# Nanobody designs against a CarD-like protein

The target is a CarD-like/TRCF RNAP-interacting domain-containing protein from Lachnospiraceae, or possibly one domain of it.

Target sequence: MKTYHIGEKVVHCPEGVCEVEDICQIEMNKIKKYYYRLKPIQSNVKVVYIPIDKIEMHVRPLKTKQELEKIFCIEPEEQLICYRNPQKRMDIQNQAVREDDAVMLIQLIKMYRRKRQKNHISLGDARWLKEAECYLFSEMSEVLECDYNFLLQCAQYNQKIECA

Starting nanobody: DVQLVESGGGLVQPGGSLRLSCAASESNLSDYVMAWYRQGPGEQRELVAVIFSSGLTIYADSVKGRFTISRDNAKNMVYLLMSNLRPEDTAVYYCNRDDEPPWGQGTQVTVSS

Co-folded model of the target and the binder:
């Protein structure tokens, strides 16, 4: 059973990096249970409560610097095409977040940010993009010790990246 | 409060080379993501190259293959080696951490025959 300590950083799906703010007892319907109280560091959500016995279903440890740098280098493949059907597109996008598919996430984020520089994107795609950025790039910012918005700016440059 | 000082600019002919330097007086650059930017006449400042603490590098398409960003942690320096310079590389070059103020004075690179 994985336990987390107050002050520890974790990754919540879908709110991104959170700090463990407290471990507290909450009574609901005369049942007392222990919860982690998590504070997302980049999201507009102020607090997330997760029962201690469910914590592994909702959070994971941060990835390593090496893993995140490898992910950051990934460029969108040509066949990574935005489907015309909005529901199919949204299903694929939501699955990427739900399953922590970082390879798909970074490709979609780069594609949408670069497309938005030249054209409008749908409101649904823009909303998803903001959530996906928060999820993946809050973790990158924390682990790489680099500003969140700076990393997003780097991702939108149309360049061939040389990774060592 | 980190002060960054750019140097190494000058006037060169097309096809020439220059090495720009970025120095910090009060903090250890080796722990940070560092970047070079440039601003041409009448243009907005644009990102040129980035170096991560791990040594990972990123380049803008316009300079890929011609420019090399590097760091020397022993000297607390970040460099930009510019090769095969073109007139469109003429700009003031800036070094910074996170696209955050304050910006230094920069170093002028002029590529002209």
């Amino acid at each position: 059973m994985k336990t987390y300590h107050i002050g520890e950083k974790v990754v919540h799906c879908p709110e991104g990096v959170c700090e463990v703010e407290d471990i507290c007892q909450i009574e609901m319907n005369k049942i007392k249970k222990y919860y982690y109280r998590l504070k997302p560091i980049q999201s507009n959500v102020k607090v997330v409560y997760i029962p201690i016995d469910k914590i592994e279903m909702h959070v994971r440890p941060l990835k390593t610097k090496q893993e995140l740098e490898k992910i950051f280098c990934i460029e969108p493949e040509e066949q990574l095409i935005c489907y015309r059907n909005p529901q199919k597109r949204m299903d694929i996008q939501n699955q990427a977040v739900r399953e922590d598919d970082a390879v798909m996430l970074i490709q979609l984020i780069k594609m949408y940010r670069r497309k938005r520089q030249k054209n409008h994107i749908s409101l649904g795609d823009a909303r998803w993009l903001k959530e996906a950025e928060c999820y993946l790039f809050s973790e990158m910012s924390e682990v790489l010790e680099c500003d969140y918005n700076f990393l997003l700016q780097c991702a939108q440059y149309n360049q061939k990246i040389e990774c060592a | 409060d980190v002060q960054l000082v750019e140097s190494g600019g000058g006037l060169v002919q097309p096809g020439g080379s220059l090495r720009l330097s970025c120095a910090a007086s009060e903090s250890n650059l080796s722990d940070y993501v560092m970047a070079w930017y440039r601003q041409g006449p009448g243009e907005q400042r644009e990102l040129v190259a980035v170096i991560f603490s791990s040594g990972l590098t990123i380049y803008a398409d316009s300079v890929k293959g011609r420019f090399t960003i590097s760091r020397d942690n022993a000297k607390n320096m970040v460099y930009l080696l510019m090769s095969n310079l073109r007139p469109e590389d003429t700009a003031v070059y800036y070094c910074n951490r996170d696209d955050e103020p304050p910006w230094g004075q920069g170093t002028q690179v002029t590529v002209s025959s």

The site considered here comprises a helical stretch from target Lys65 to Cys73 and a run of helix and loop from target Leu144 to Lys160. Numbering is sequential along each chain, with no antibody scheme. All structures and outcomes are computed rather than measured, and real binding may differ. Each design makes replacements in the best design so far and is compared with it.

## CDR1 and CDR2

Design 1, Val33Thr+Ile58Pro, is predicted to be neutral. It adds a hydroxyl in CDR1 and constrains the backbone in CDR2. Neither it nor the starting nanobody can be placed reliably on the target, so there are no contacts to compare. The starting sequence is kept.

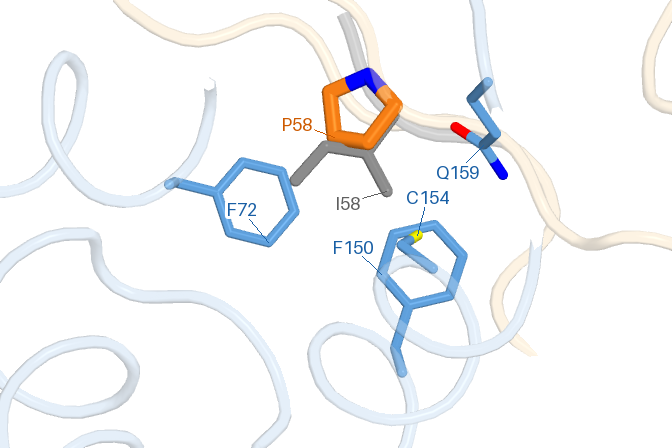
Ile58Pro with target Phe72, Phe150, Cys154 and Gln159, showing the old side chain in gray, the new one in orange and target residues in blue. Throughout, dashed lines are the polar contacts of just the one model drawn; only those that persist from model to model count as bonds in the text.

Design 2, Val50Gln+Thr57Asn, is expected to reduce affinity. Two β-branched CDR2 residues, which generally suit strands, become polar amides. The binding mode stays uncertain, leaving the cause open.

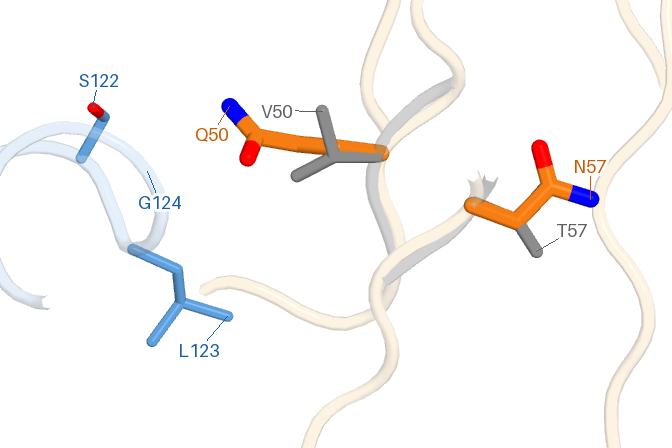
Val50Gln+Thr57Asn with target Ser122, Leu123 and Gly124.

With Ser53Tyr+Ser54Asp, design 3, predicted affinity falls. Adjacent CDR2 serines give way to a bulky ring and a negative charge. Small hydroxyl side chains may suit this turn better, though this design offers no dependable contacts as evidence.

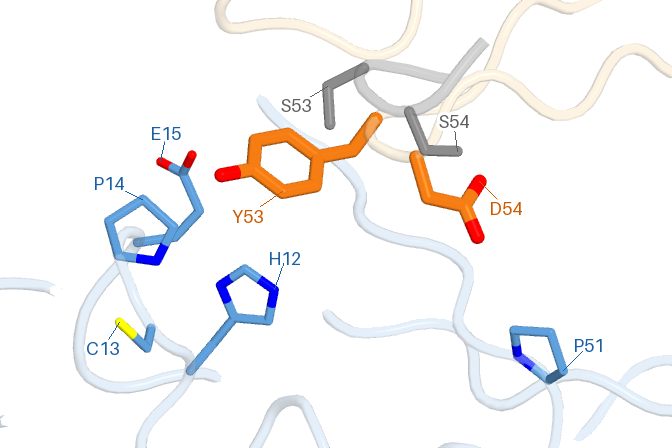
Ser53Tyr+Ser54Asp with target His12, Cys13, Pro14 and Glu15.

## Across the three loops

Design 4, Leu56Asp+Asp98His, is predicted to be deleterious. CDR2 trades a hydrophobic side chain for an acid, while CDR3 trades an acid for an imidazole. The complex is too uncertain to show which matters.

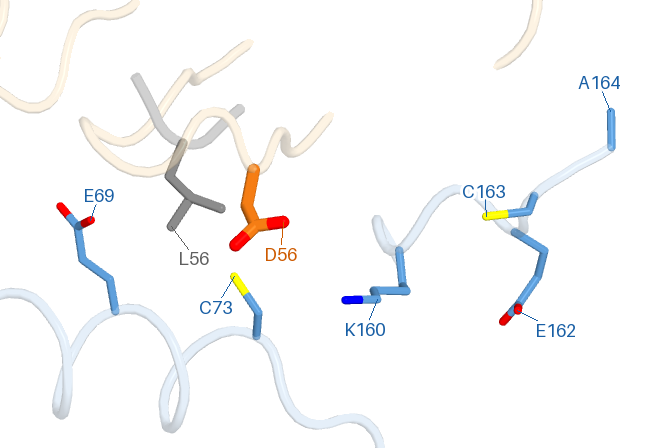
Leu56Asp with target Glu69, Cys73, Lys160 and Glu162.

Design 5, Val33Met+Tyr59Gln, is predicted to bind more weakly. It puts a longer, more flexible side chain in CDR1 and removes an aromatic ring from CDR2, without settling the nanobody on the target.

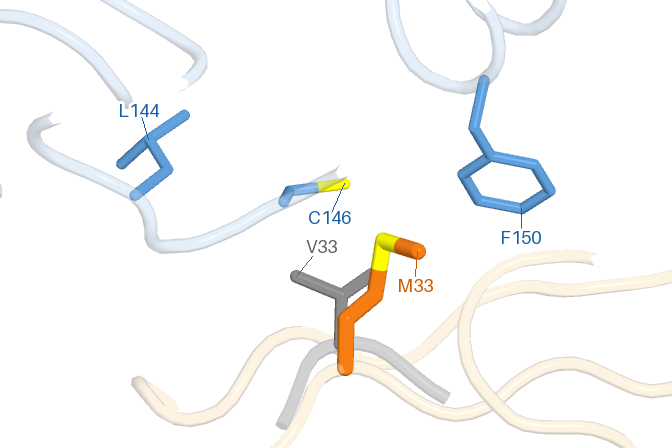
Val33Met with target Leu144, Cys146 and Phe150.

In design 6, Arg97Ile+Asp99Tyr is predicted to be damaging. Two opposite charges in CDR3 become bulky, uncharged residues. The added hydrophobic surface yields no well-defined interface.

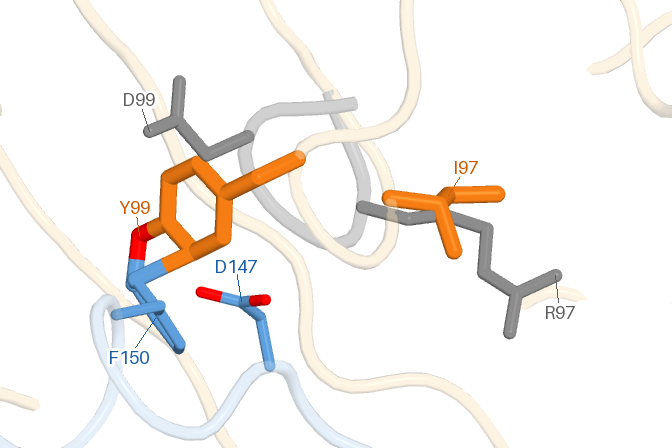
Arg97Ile+Asp99Tyr with target Asp147 and Phe150.

Design 7 carries Phe52Met+Leu56Arg, and predicted affinity drops. CDR2 loses a flat aromatic face and gains a long cationic side chain. Losing hydrophobic surface could be costly, but no trustworthy contacts confirm this.

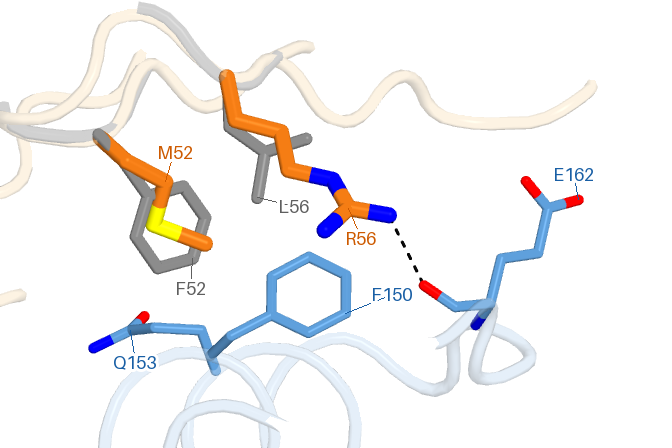
Phe52Met+Leu56Arg with target Phe150, Gln153 and Glu162.

Design 8, Val50Leu+Leu56Glu, is expected to lower affinity, and its placement is again unresolved. Asp, Arg and Glu at binder position 56 have now all appeared in poorer designs. That suggests charge is unwelcome there, although each comes with a second replacement.

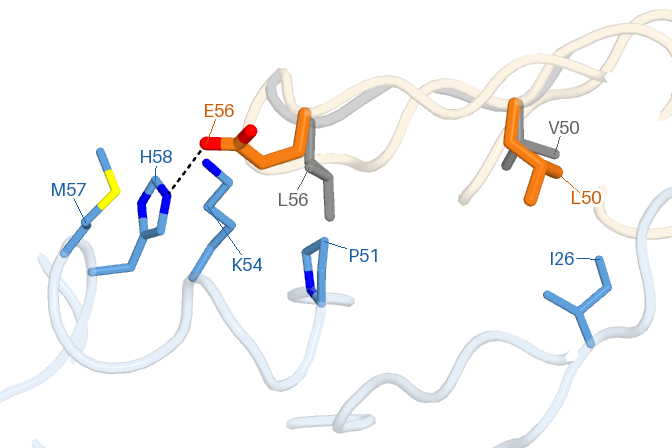
Val50Leu+Leu56Glu with target Ile26, Lys54, Met57 and His58.

For design 9, Thr57Ala+Asp98Ile, the prediction is weaker binding. CDR2 loses a hydroxyl and CDR3 gains a branched hydrophobic residue in place of an acid. No reliable contacts explain the result.

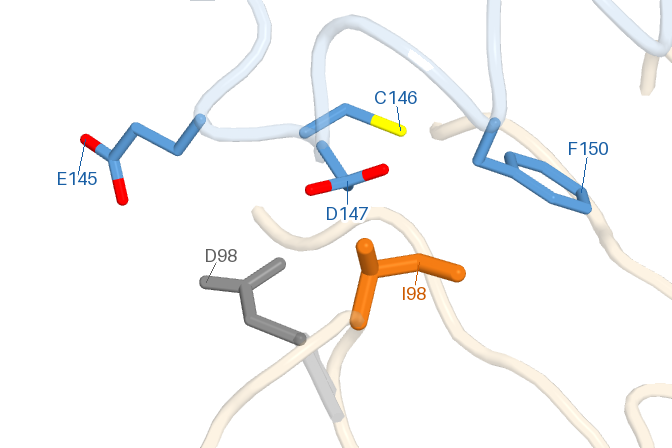
Asp98Ile with target Glu145, Cys146, Asp147 and Phe150.

Design 10, Phe52Tyr+Tyr59Leu, is predicted to be deleterious. One CDR2 ring gains a hydroxyl and the other gives way to an aliphatic side chain. With the binding geometry undefined, the reason is unclear.

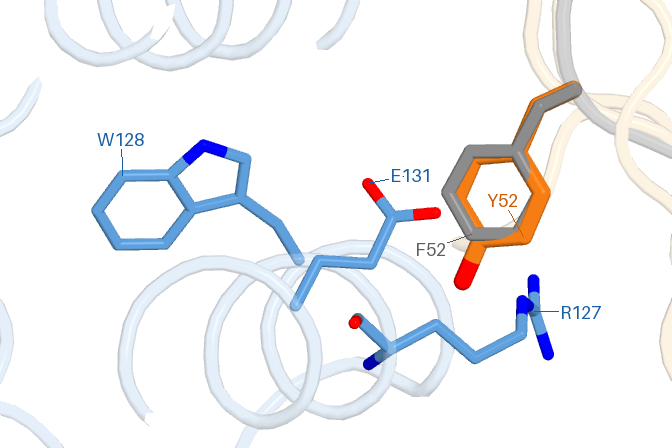
Phe52Tyr with target Arg127, Trp128 and Glu131.

With Val50Ile+Arg97Tyr, design 11, predicted affinity declines. Binder position 50 grows by one carbon and CDR3 loses its positive charge, still without a credible docking arrangement. The starting nanobody remains the best design so far.

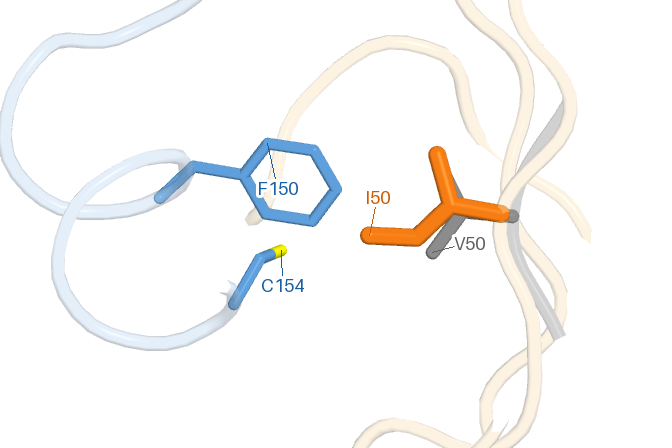
Val50Ile with target Phe150 and Cys154.

## The CDR2 hairpin and the middle of CDR3

Design 12, Ser53Thr+Asp99Gly, is expected to enhance affinity greatly and becomes the best design so far. The nanobody now takes a well-defined position. Binder Thr53 hydrogen-bonds to target Glu69 through both its backbone and its hydroxyl, while binder Gly99 only grazes target Phe150.

Threonine keeps serine's hydroxyl, and its methyl group may help orient it. Glycine may let CDR3 bend while removing a charge near the acidic target loop that carries Glu145 and Asp147. Charge removal does not guarantee a gain, since design 6 also loses Asp99. Neither replacement is tested alone, and both are carried forward.

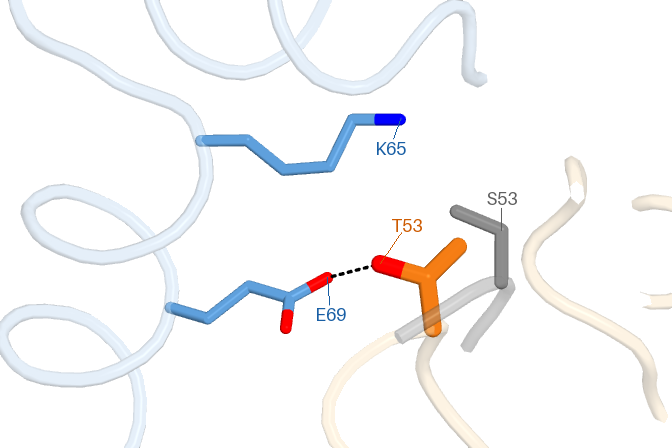
Ser53Thr with target Lys65 and Glu69.

Design 13, Phe52Asp+Tyr59Thr, is predicted to be severely damaging and is discarded. Beforehand, binder Phe52 rests against target Glu69, Phe72, Leu144 and Leu151, and the backbone of binder Tyr59 hydrogen-bonds to target Gln159. Afterwards, the nanobody can no longer be placed reliably.

Aspartate would cover this largely hydrophobic patch poorly and bring a negative charge close to target Glu69. That is a plausible cause, since threonine could in principle keep the backbone bond at position 59, but the two effects are not separated.

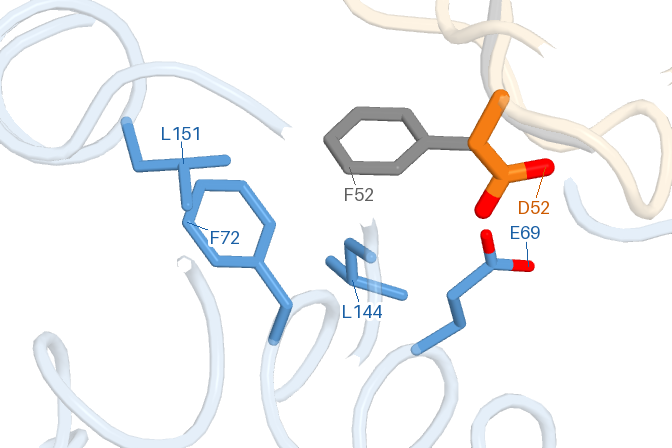
Phe52Asp, laid onto the earlier pose, with target Glu69, Phe72, Leu144 and Leu151.

With Ser54Thr+Asp98Gly, design 14, predicted affinity rises sharply, and both replacements are kept. Binder Thr54 retains serine's backbone and side-chain hydrogen bonds to target Glu69 and adds packing against it. In CDR3, Asp98 lies against target Asp147 and Phe150 and bonds to the Asp147 backbone. Gly98 instead makes a backbone-to-backbone hydrogen bond with that aspartate.

Binder Glu100 also gains contact with target Cys146 and a bond to the Asp147 backbone. Some contacts disappear: binder Phe52 with target Leu151, binder Ile58 with target Phe72, and binder Lys64 with the target Asn158 backbone.

Glycine plausibly lets the two backbones approach without an acid facing an acid. This fits the poorer designs with bulky His or Ile at position 98, though those have different backgrounds and partner replacements. The added Thr54 packing may also contribute.

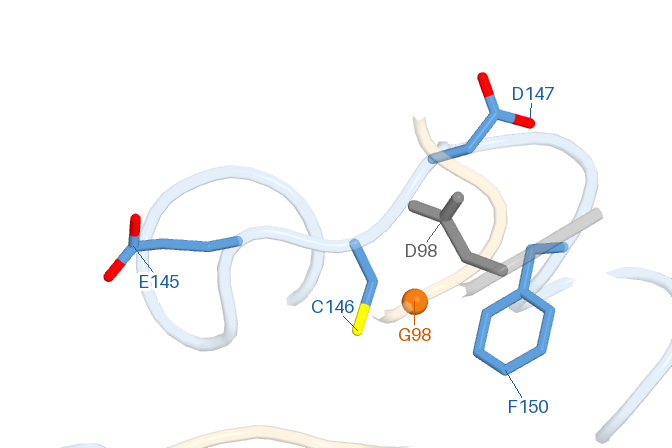
Asp98Gly with target Glu145, Cys146, Asp147 and Phe150.

Design 15, Thr53Lys+Thr57Ala, is predicted to bind far more weakly. Binder position 53 gives up its hydrogen bonds and packing with target Glu69, and the lysine forms a salt bridge with target Glu145 instead. Binder position 57 loses its backbone pairing with target Lys160, leaving alanine in marginal contact with target Glu162.

The disturbance spreads. Binder Phe52 and the Thr54 backbone lose contact with target Glu69, and binder Asp31 loses its bond to target Lys65. Binder Phe52 and Ile58 do regain target Leu151 and Phe72, respectively. These gains and the salt bridge apparently cannot offset the lost hydrogen bonds, though either replacement could be responsible. Design 14 remains the best design so far.

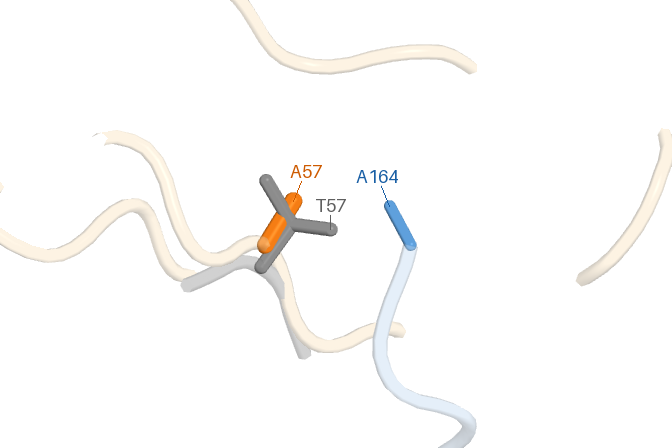
Thr57Ala with target Ala164.

## CDR3 beside the acidic loop

Design 16, Glu100Leu+Pro101Arg, is predicted to be beneficial and is kept. Binder Glu100 bonds to the backbone of target Asp147 but holds a like charge close to that residue. Leu100 gives up the bond and the charge while still lying against target Cys146 and Asp147. Neither proline nor arginine at binder position 101 makes a persistent target contact.

Elsewhere, binder Arg97 gains a salt bridge with target Glu145, binder Ile58 returns to target Phe72, and binder Lys64 again bonds to the target Asn158 backbone. Relief of repulsion is a reasonable inference, but Arg101 could also act through overall charge or loop shape.

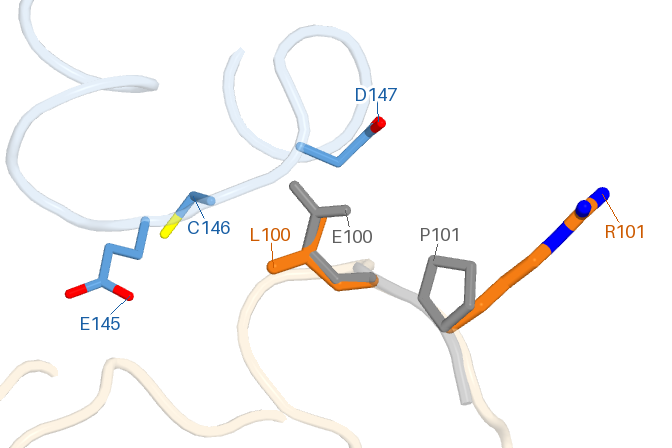
Glu100Leu+Pro101Arg with target Glu145, Cys146 and Asp147.

## The whole interface

The best design overall is design 16, which carries Ser53Thr+Ser54Thr+Asp98Gly+Asp99Gly+Glu100Leu+Pro101Arg. It is predicted to bind far more tightly than the starting nanobody, with a confidently modelled interface.

Final sequence: DVQLVESGGGLVQPGGSLRLSCAASESNLSDYVMAWYRQGPGEQRELVAVIFTTGLTIYADSVKGRFTISRDNAKNMVYLLMSNLRPEDTAVYYCNRGGLRPWGQGTQVTVSS

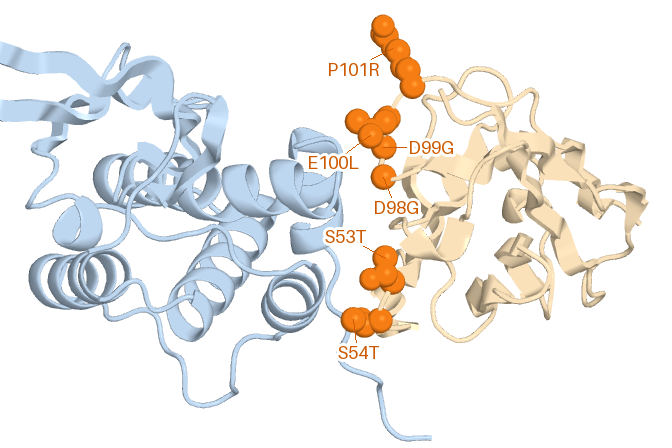
The final complex, with the target in pale blue, the binder in pale orange and side chains that differ from the start as orange spheres.

Against the target helix, the predictions favor small hydroxyl side chains at binder positions 53 and 54, with threonines hydrogen-bonding to target Glu69. Beside them, they favor aromatic Phe52 and hydrophobic Leu56 and Ile58, which together cover target Phe72 and Cys73.

Against the acidic target loop, they favor a CDR3 without acids: Arg97 to pair with target Glu145, glycines at 98 and 99 that may allow a close backbone approach, and nonpolar Leu100 against target Cys146 and Asp147.

Unchanged residues complete the modelled interface. Binder Val33, Ala35, Tyr37, Leu47 and Val50 surround target Phe150, while binder Tyr59 and Lys64 hydrogen-bond to the target stretch from Asn158 to Lys160.

The predictions disfavor charge at binder positions 52 and 56, long or bulky residues at 53, and acidic or bulky residues at 98 and 99. Because every replacement comes paired with another, these single-position preferences remain inferences.